# Nanobody replacements against an Amycolatopsis endophytica protein adenylyltransferase

The target is a protein adenylyltransferase from Amycolatopsis endophytica, possibly a single domain of it.

Target sequence: MYEWASRTRTVNISKEQSTFCAWQFVDDEISAILAQLEQDRWLVGLNREKFVERLAHYYGEINARHPFREGNGRTQRAFLRQLAAAAGWRLDWSALNRDDNLTASRENFRTAGTGLLIRVLNPVVVRI

Starting nanobody, numbered sequentially along the chain: EVQLVESGGGLVQAGGSLRLSCVASGITIKYDRMAWYRQPPGNERDWVATIFLDATEYADSVKGRFTVSRDNAKNTLYLQMNSLEPEDTATYYCWDSNSNIWGQGTLVTVSS

Predicted complex (target, then binder):
């Protein structure tokens, strides 16, 4: 049975421009990311270059914060697939180079820079 | 206005220790990615250490000797520097990622 009051929360994000499913989130650590996304209009209406740039930002923030209890990889990718789909994009995670992703994620942690993450995520993003 | 003020630098003999402080105002650092950088005389600014939430990472050259930490009640970032070497001589800068603000720096000189 899910215990709503202590460790995880179900977040139901539903707006006309956004069609997110309910997600299991770890505490309030994800709340800051969701607030940023709302102000960023859930990344809707961006051209491909801008979408990849903003996706890289949120990808890095989720990596650094570790907001999902089941480990960041699987739940993070599922969350980002839904975000992208609602904004008109498909994420092909098979195009993600593992070693380059580790390198890019480390630099992002150190400096908040997204340049390497953008390169790693660019082949992942496909128009629907 | 966001300000970062470093202190604790000085002259120290090789093998010695110093603790640097970075007092923040205008922001709450608890949730920020913050870092220490250093600029050796006549050289570029080099990354030293980053802290974000409960995670830390260090440059290879200081790993095992330096420790970054923070005191949220004092809104202060620290760098504990042990086993100092002459190559650690530099001006040390505190940096806040969210505001992209740097402190003015504190000079550390390690004599042989």
């Amino acid at each position: 049975m899910y215990e709503w009051a202590s460790r995880t929360r179900t977040v139901n994000i539903s707006k006309e421009q956004s069609t997110f499913c309910a997600w299991q989130f770890v505490d309030d650590e994800i709340s800051a990311i969701l607030a940023q996304l709302e102000q960023d209009r859930w990344l809707v209406g961006l051209n491909r270059e801008k979408f990849v740039e903003r996706l890289a930002h949120y990808y890095g923030e989720i990596n650094a914060r570790h907001p999902f209890r089941e480990g960041n990889g699987r739940t993070q990718r599922a969350f980002l697939r839904q975000l992208a789909a609602a904004a008109g994009w498909r994420l092909d995670w098979s195009a993600l180079n593992r070693d380059d992703n580790l390198t890019a994620s480390r630099e992002n942690f150190r400096t908040a820079g997204t340049g390497l993450l953008i390169r790693v995520l660019n082949p992942v993003v496909v128009r629907i | 206005e966001v300000q970062l003020v470093e202190s604790g630098g000085g002259l120290v003999q090789a093998g010695g220790s110093l603790r640097l402080s970075c007092v923040a105002s205008g922001i709450t650092i608890k949730y920020d990615r913050m870092a220490w950088y250093r600029q050796p005389p006549g050289n570029e600014r080099d990354w030293v250490a980053t802290i974000f939430l409960d995670a830390t990472e260090y440059a290879d050259s200081v790993k095992g000797r330096f420790t970054v930490s923070r005191d949220n009640a004092k809104n202060t970032l620290y760098l504990q520097m042990n086993s100092l070497e002459p190559e650690d001589t530099a001006t040390y800068y505190c940096w806040d990622s969210n505001s992209n603000i740097w402190g003015q720096g504190t000079l550390v000189t390690v004599s042989s």

All structures and binding effects here are computational predictions, not experimental measurements.

## Round 1: Thr50→Tyr

With Thr50→Tyr, predicted binding deteriorates relative to the starting baseline. The binder's Thr50, in CDR2, packs against target Phe109 and Arg110 and hydrogen-bonds to the Arg110 backbone. Tyrosine bonds to the Phe109 backbone instead and reaches Thr111 and Ala112. The pose shifts, and binder Arg33, Phe52 and Ala55 lose contacts with Phe109, although Tyr31 gains some elsewhere. The ring is probably too bulky here.

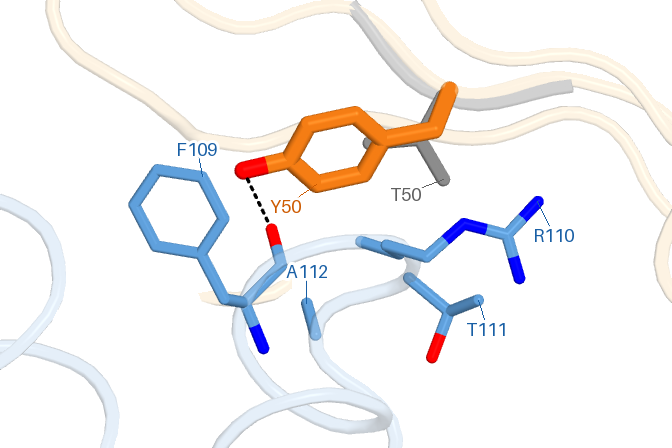
Thr50→Tyr near target Phe109 to Ala112, with the old binder overlaid on the new pose (old side chain gray, new orange, target blue). Each close-up shows one of several predicted models, with close polar atoms joined by dashes; the text counts only contacts that most of the models share.

## Round 2: Arg33→Ser + Thr56→Asp

Incorporating Arg33→Ser + Thr56→Asp is predicted to reduce affinity sharply. In the baseline, Arg33 of CDR1 forms a salt bridge with target Glu61, hydrogen-bonds to the Phe109 backbone and rests against Ala112, while binder Thr56 only grazes Phe109. The variant cannot be placed reliably. Losing arginine is the likelier cause, but the pair does not isolate it.

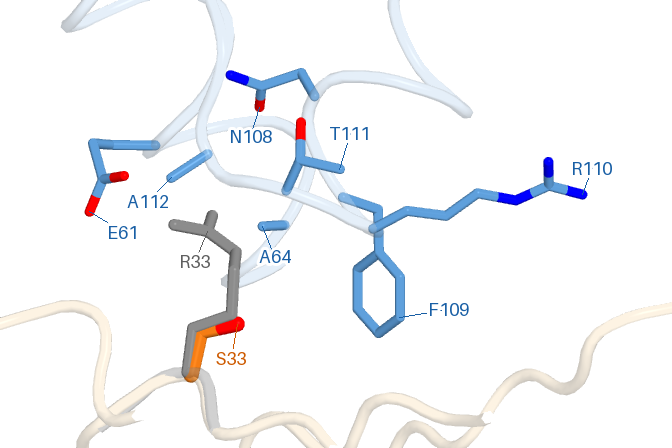
Arg33→Ser overlaid on the baseline pose, near target Glu61, Phe109 and Ala112.

## Round 3: Arg33→Leu + Glu57→Trp

Introducing Arg33→Leu + Glu57→Trp greatly lowers predicted binding to the target. Binder Glu57, in CDR2, lies against target Arg106, Phe109 and Arg110, forming a salt bridge with the last. Neither replacement carries a charge, so this bridge and the one to target Glu61 are both forfeited, and no convincing pose emerges.

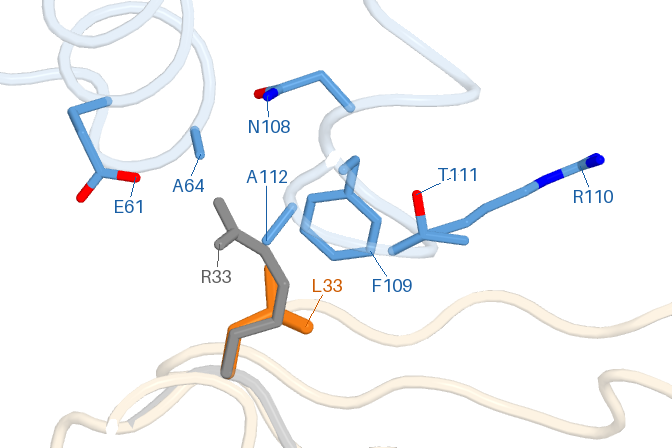
Arg33→Leu overlaid on the baseline pose, near target Glu61, Phe109 and Ala112.

## Round 4: Tyr31→Asn

For Tyr31→Asn, predicted binding improves on the baseline. The CDR1 tyrosine has no consistent contact with the target, whereas asparagine settles against target Glu29. A smaller polar side chain may fit more easily beside this acidic residue. Asn31 joins the baseline.

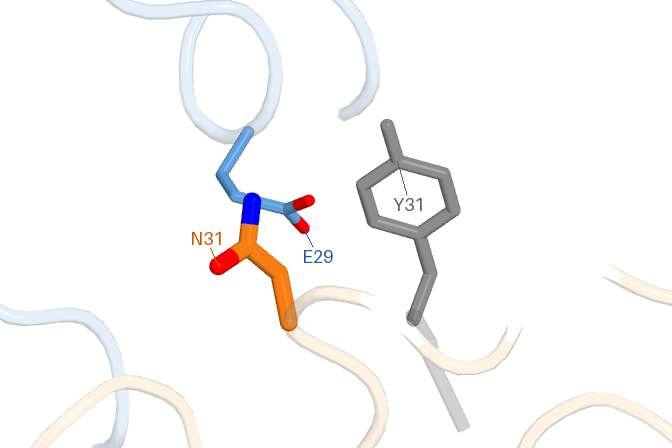
Tyr31→Asn beside target Glu29.

## Round 5: Thr50→Leu + Glu57→Gln

Incorporating Thr50→Leu + Glu57→Gln is expected to cut affinity severely. Leucine lacks the hydroxyl that presumably bonds Thr50 to the target's Arg110 backbone, and glutamine cannot form Glu57's salt bridge with the same residue. No dependable pose remains, and either loss could be responsible.

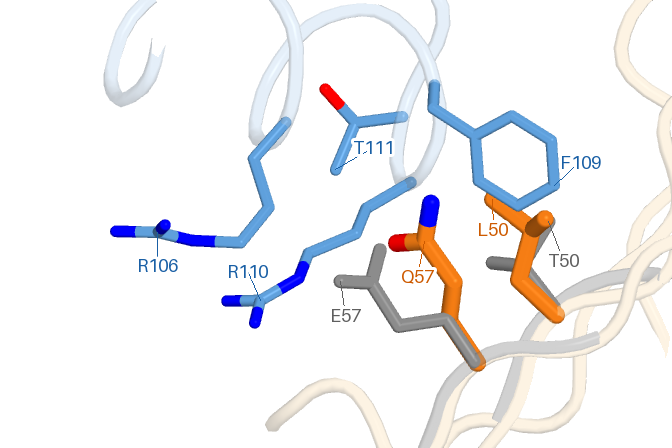
Thr50→Leu + Glu57→Gln overlaid on the baseline pose, near target Arg106, Phe109 and Arg110.

## Round 6: Arg33→Gly + Leu53→Met

Introducing Arg33→Gly + Leu53→Met lowers modelled binding drastically. Glycine leaves no side chain to span target Glu61 and Phe109. Methionine replaces a CDR2 leucine that lies against target Glu29 and Arg65, but with the pose uncertain, its own effect cannot be read.

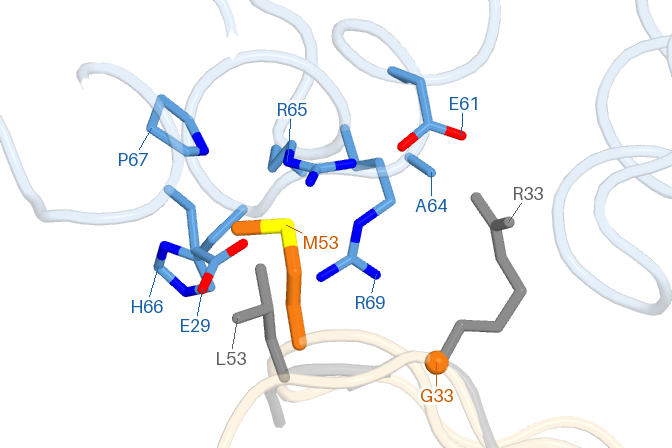
Arg33→Gly + Leu53→Met overlaid on the baseline pose, near target Glu29, Glu61 and Arg65.

## Round 7: Phe52→Tyr + Leu53→Ile

With Phe52→Tyr + Leu53→Ile, predicted binding stays about level with the baseline. Phe52, in CDR2, nestles among target Ala64, Arg65 and Phe109. Tyrosine trades the Arg65 contact for packing and a hydrogen bond with Glu61, while isoleucine keeps Arg65 but lets go of Glu29. Gains and losses may cancel, and the pair is not kept.

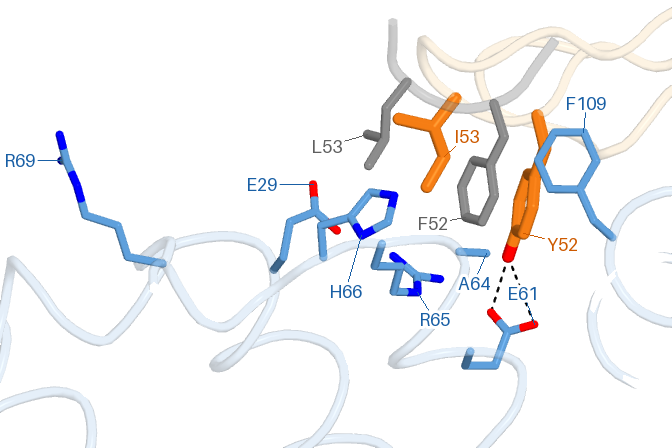
Phe52→Tyr + Leu53→Ile near target Glu29, Glu61, Ala64, Arg65 and Phe109.

## Round 8: Ala55→Asp

Incorporating Ala55→Asp is not expected to alter affinity appreciably. The CDR2 alanine touches target Phe109, but aspartate finds no lasting partner. As the pose shifts, binder Thr50 and Phe52 also lose packing on Phe109, perhaps offset by new hydrogen bonds from the Asn31 backbone to target Arg65 and from Arg33 to the target's Asn108 backbone. The baseline stands.

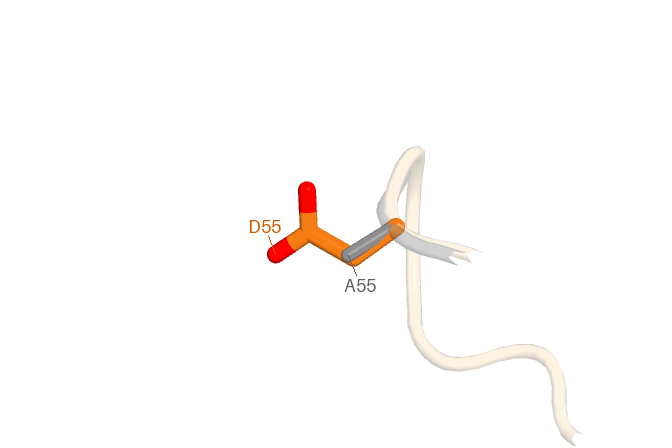
Ala55→Asp, with the old binder overlaid on the new pose and no target residue near enough to draw.

## Round 9: Arg33→Ser

Introducing Arg33→Ser alone greatly lowers predicted binding. The nanobody adopts a different pose, in which serine hydrogen-bonds to target Glu61 and Arg65. The salt bridge and the links to target Phe109 and Ala112 are gone. A short, neutral side chain apparently cannot tie these two parts of the surface together.

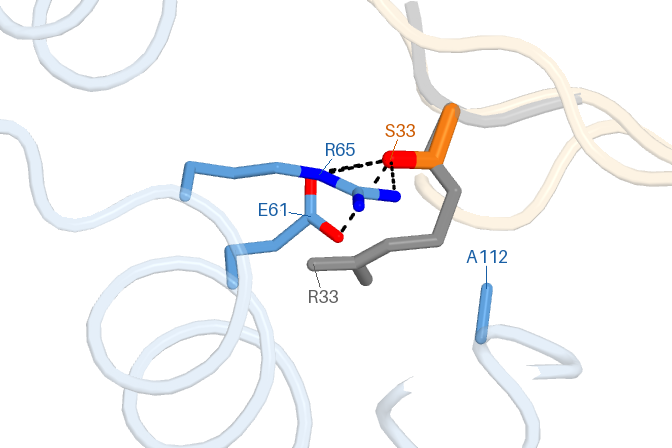
Arg33→Ser near target Glu61, Arg65 and Ala112, with the old binder overlaid on the new pose.

## Round 10: Arg33→Tyr

For Arg33→Tyr, predicted binding deteriorates steeply. Tyrosine is large and can donate a hydrogen bond, but it is rigid and has no positive charge for target Glu61. The model finds no trustworthy pose, suggesting that bulk cannot substitute for arginine's chemistry.

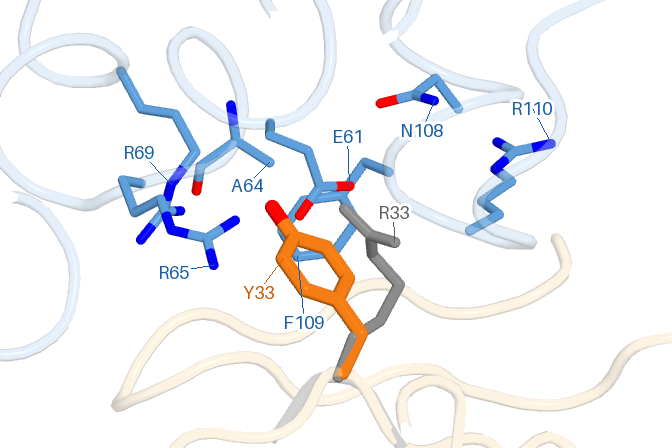
Arg33→Tyr overlaid on the baseline pose, near target Glu61, Ala64 and Phe109.

## Round 11: Phe52→Leu + Asn98→Asp

Incorporating Phe52→Leu + Asn98→Asp is predicted to boost affinity. Leucine keeps phenylalanine's contacts with target Ala64, Arg65 and Phe109, so a ring seems unnecessary. In CDR3, Asn98 has no stable contact, whereas aspartate forms a salt bridge with target Arg65. That bridge is a plausible explanation, though neither replacement is tested alone. Both enter the baseline.

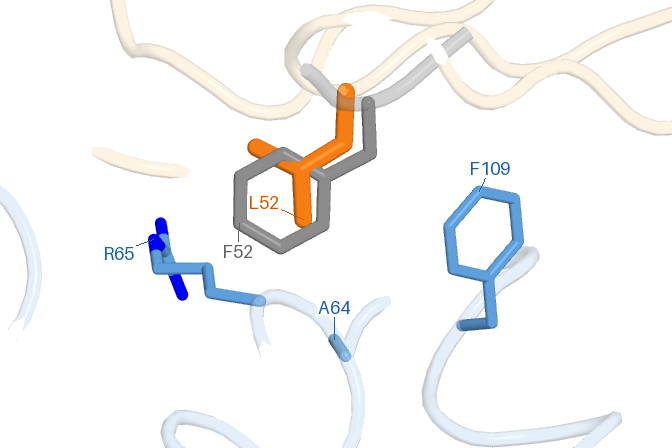
Phe52→Leu among target Ala64, Arg65 and Phe109.

## Round 12: Ala55→Asp + Ser97→Ala

Introducing Ala55→Asp + Ser97→Ala raises predicted binding to the target. This time Asp55 stays against target Phe109, and Ala97 in CDR3 brushes target Ala112 just as serine does. Elsewhere, the binder's Asn31 backbone gains a hydrogen bond to target Arg65, and binder Arg33 no longer crowds that positive residue. These indirect changes may explain the gain. Asp55 alone was neutral on an earlier baseline, so credit stays with the pair, which is carried forward.

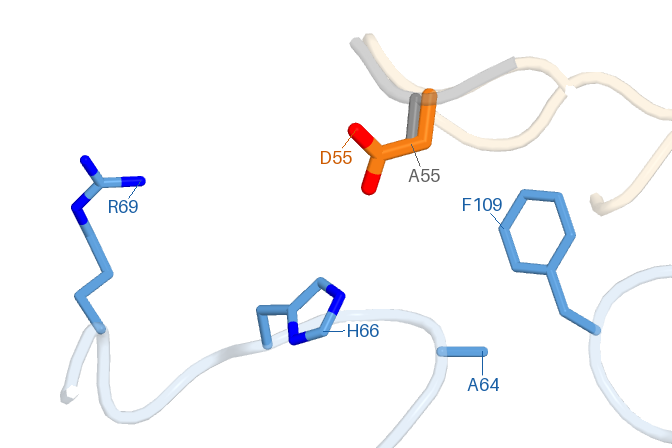
Ala55→Asp near target Ala64, His66, Arg69 and Phe109.

## Round 13: Thr50→Trp

With Thr50→Trp, predicted binding falls far below the baseline. Threonine fits closely against target Phe109 and Arg110, while the tryptophan variant has no credible pose. As with tyrosine, there seems to be too little room for a ring.

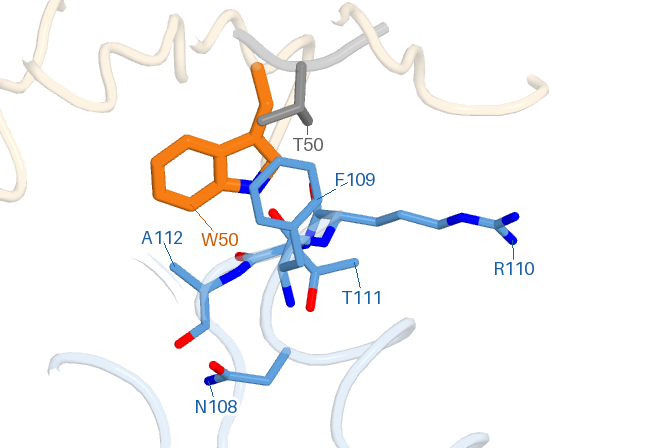
Thr50→Trp beside target Asn108 to Ala112.

## Round 14: Leu52→Ile + Asp55→Asn

Incorporating Leu52→Ile + Asp55→Asn reduces computed affinity. Isoleucine retains leucine's partners, and asparagine stays on target Phe109 while adding a hydrogen bond to the Ala64 backbone. However, the binder's framework Trp47 loses a hydrogen bond to the target's Arg110 backbone, Glu57 loses packing on Arg110, and Arg33 again approaches target Arg65. These changes may outweigh the new bond.

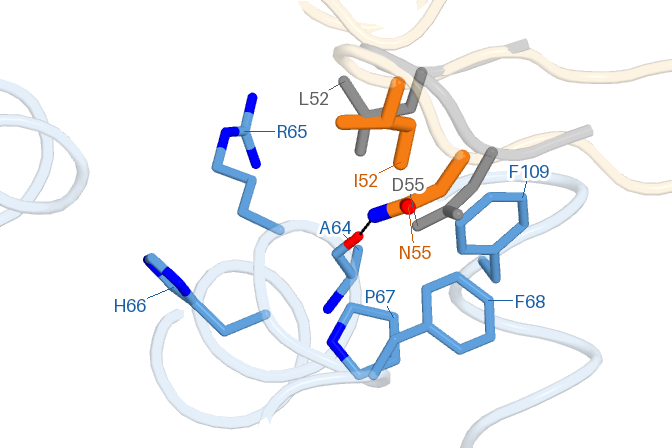
Leu52→Ile + Asp55→Asn near target Ala64, Arg65 and Phe109.

## Round 15: Asn31→Thr + Thr50→Gly

Introducing Asn31→Thr + Thr50→Gly lowers predicted binding substantially. Position 31 loses its backbone hydrogen bond to target Arg65. Glycine hardly reaches target Phe109 and gives up both the packing and the hydrogen bond with Arg110. Position 50 may suffer from too little side chain as well as too much, although Thr31 could share the blame.

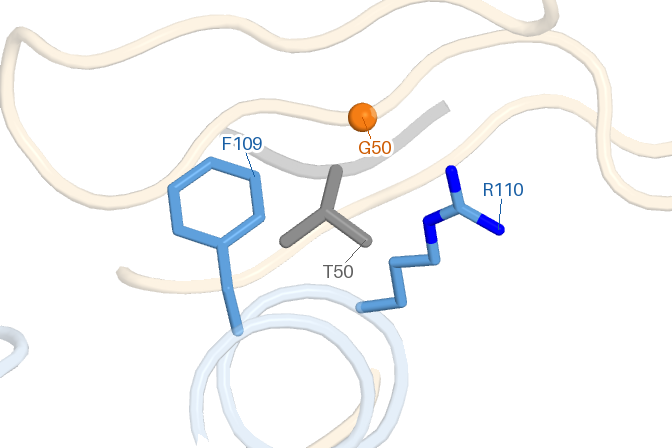
Thr50→Gly near target Phe109 and Arg110.

## Round 16: Asp55→Asn

For Asp55→Asn alone, predicted binding deteriorates, so the round 14 decline does not require Ile52. Asparagine again touches target Phe109 and bonds to the Ala64 backbone, while binder Trp47 loses its hydrogen bond and Arg33 nears target Arg65. Aspartate's charge may suit this arginine-rich neighbourhood, but no salt bridge supports that idea.

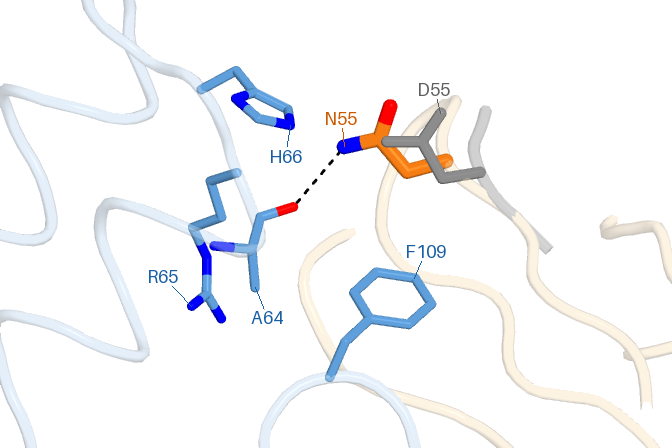
Asp55→Asn near target Ala64, Arg65, His66 and Phe109.

## Round 17: Arg33→Lys

Incorporating Arg33→Lys is predicted to reduce affinity greatly. Lysine hydrogen-bonds to the backbones of target Asn108 and Phe109, but misses the Glu61 salt bridge and the Ala112 contact. Binder Leu53 and Glu57 also lose packing. Charge alone appears insufficient: arginine's longer side chain and broad guanidinium group can probably engage Glu61 and the backbone simultaneously.

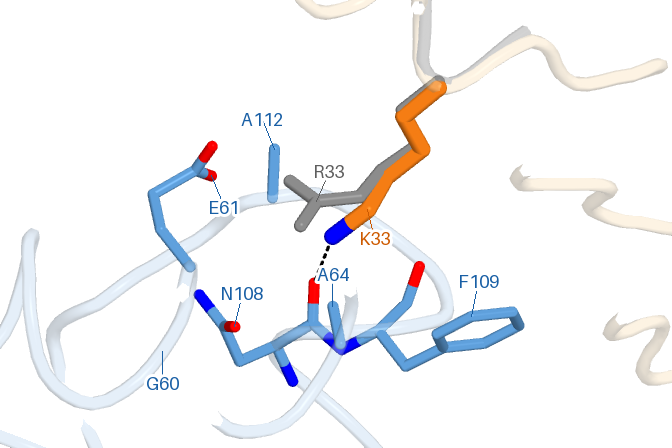
Arg33→Lys near target Glu61, Asn108, Phe109 and Ala112.

## Round 18: Trp95→Thr

Introducing Trp95→Thr leaves predicted binding essentially intact. The CDR3 tryptophan rests on target Thr111 and threonine has no persistent contact, so this packing seems dispensable. Here too, binder Trp47 loses its hydrogen bond and Arg33 nears target Arg65, which cautions against blaming those changes alone for earlier declines. The baseline keeps Trp95.

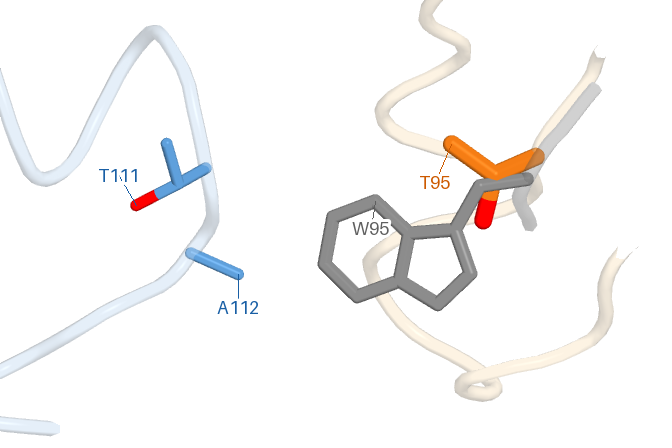
Trp95→Thr near target Thr111 and Ala112.

## The final design

The best design is the round 12 baseline, carrying Tyr31→Asn + Phe52→Leu + Ala55→Asp + Ser97→Ala + Asn98→Asp. It is predicted to bind far better than the starting nanobody, with a confidently modelled interface.

Final sequence: EVQLVESGGGLVQAGGSLRLSCVASGITIKNDRMAWYRQPPGNERDWVATILLDDTEYADSVKGRFTVSRDNAKNTLYLQMNSLEPEDTATYYCWDADSNIWGQGTLVTVSS

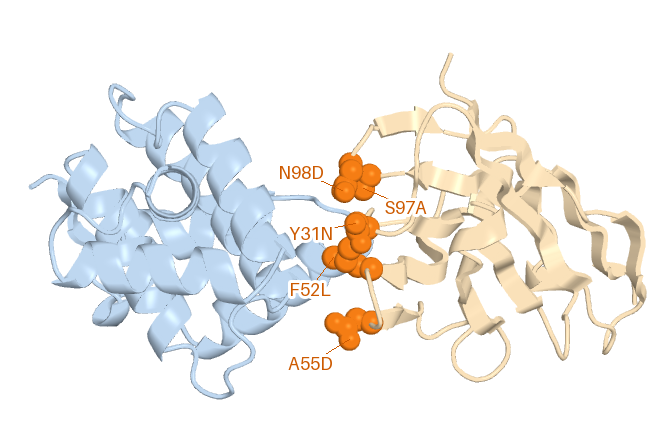
The final complex, with the target pale blue, the binder pale orange and the side chains that differ from the start as orange spheres.

## What this target wants from a binder

The predictions favor a binder that links two target patches, Glu61 to Arg65 and Phe109 to Ala112. Binder Arg33 spans them, and Thr50 supplies a compact, hydrogen-bonding side chain against Phe109 and Arg110. Glu57 and Trp47 also hold target Arg110, though Glu57 is replaced only in pairs and Trp47 never.

Around this core, the models favor asparagine over tyrosine at binder position 31, and aspartate over asparagine at 55. The best design has hydrophobic leucines at 52 and 53, along with Ala97 and an Asp98 that pairs with target Arg65, although their individual contributions are unresolved. Position 95 appears more forgiving.

The predictions argue against replacing binder Arg33, even with lysine, against aromatic rings at position 50, and more tentatively against leucine or glycine there or removing the charge at 57. They also caution that an added hydrogen bond need not help when neighbouring contacts are lost.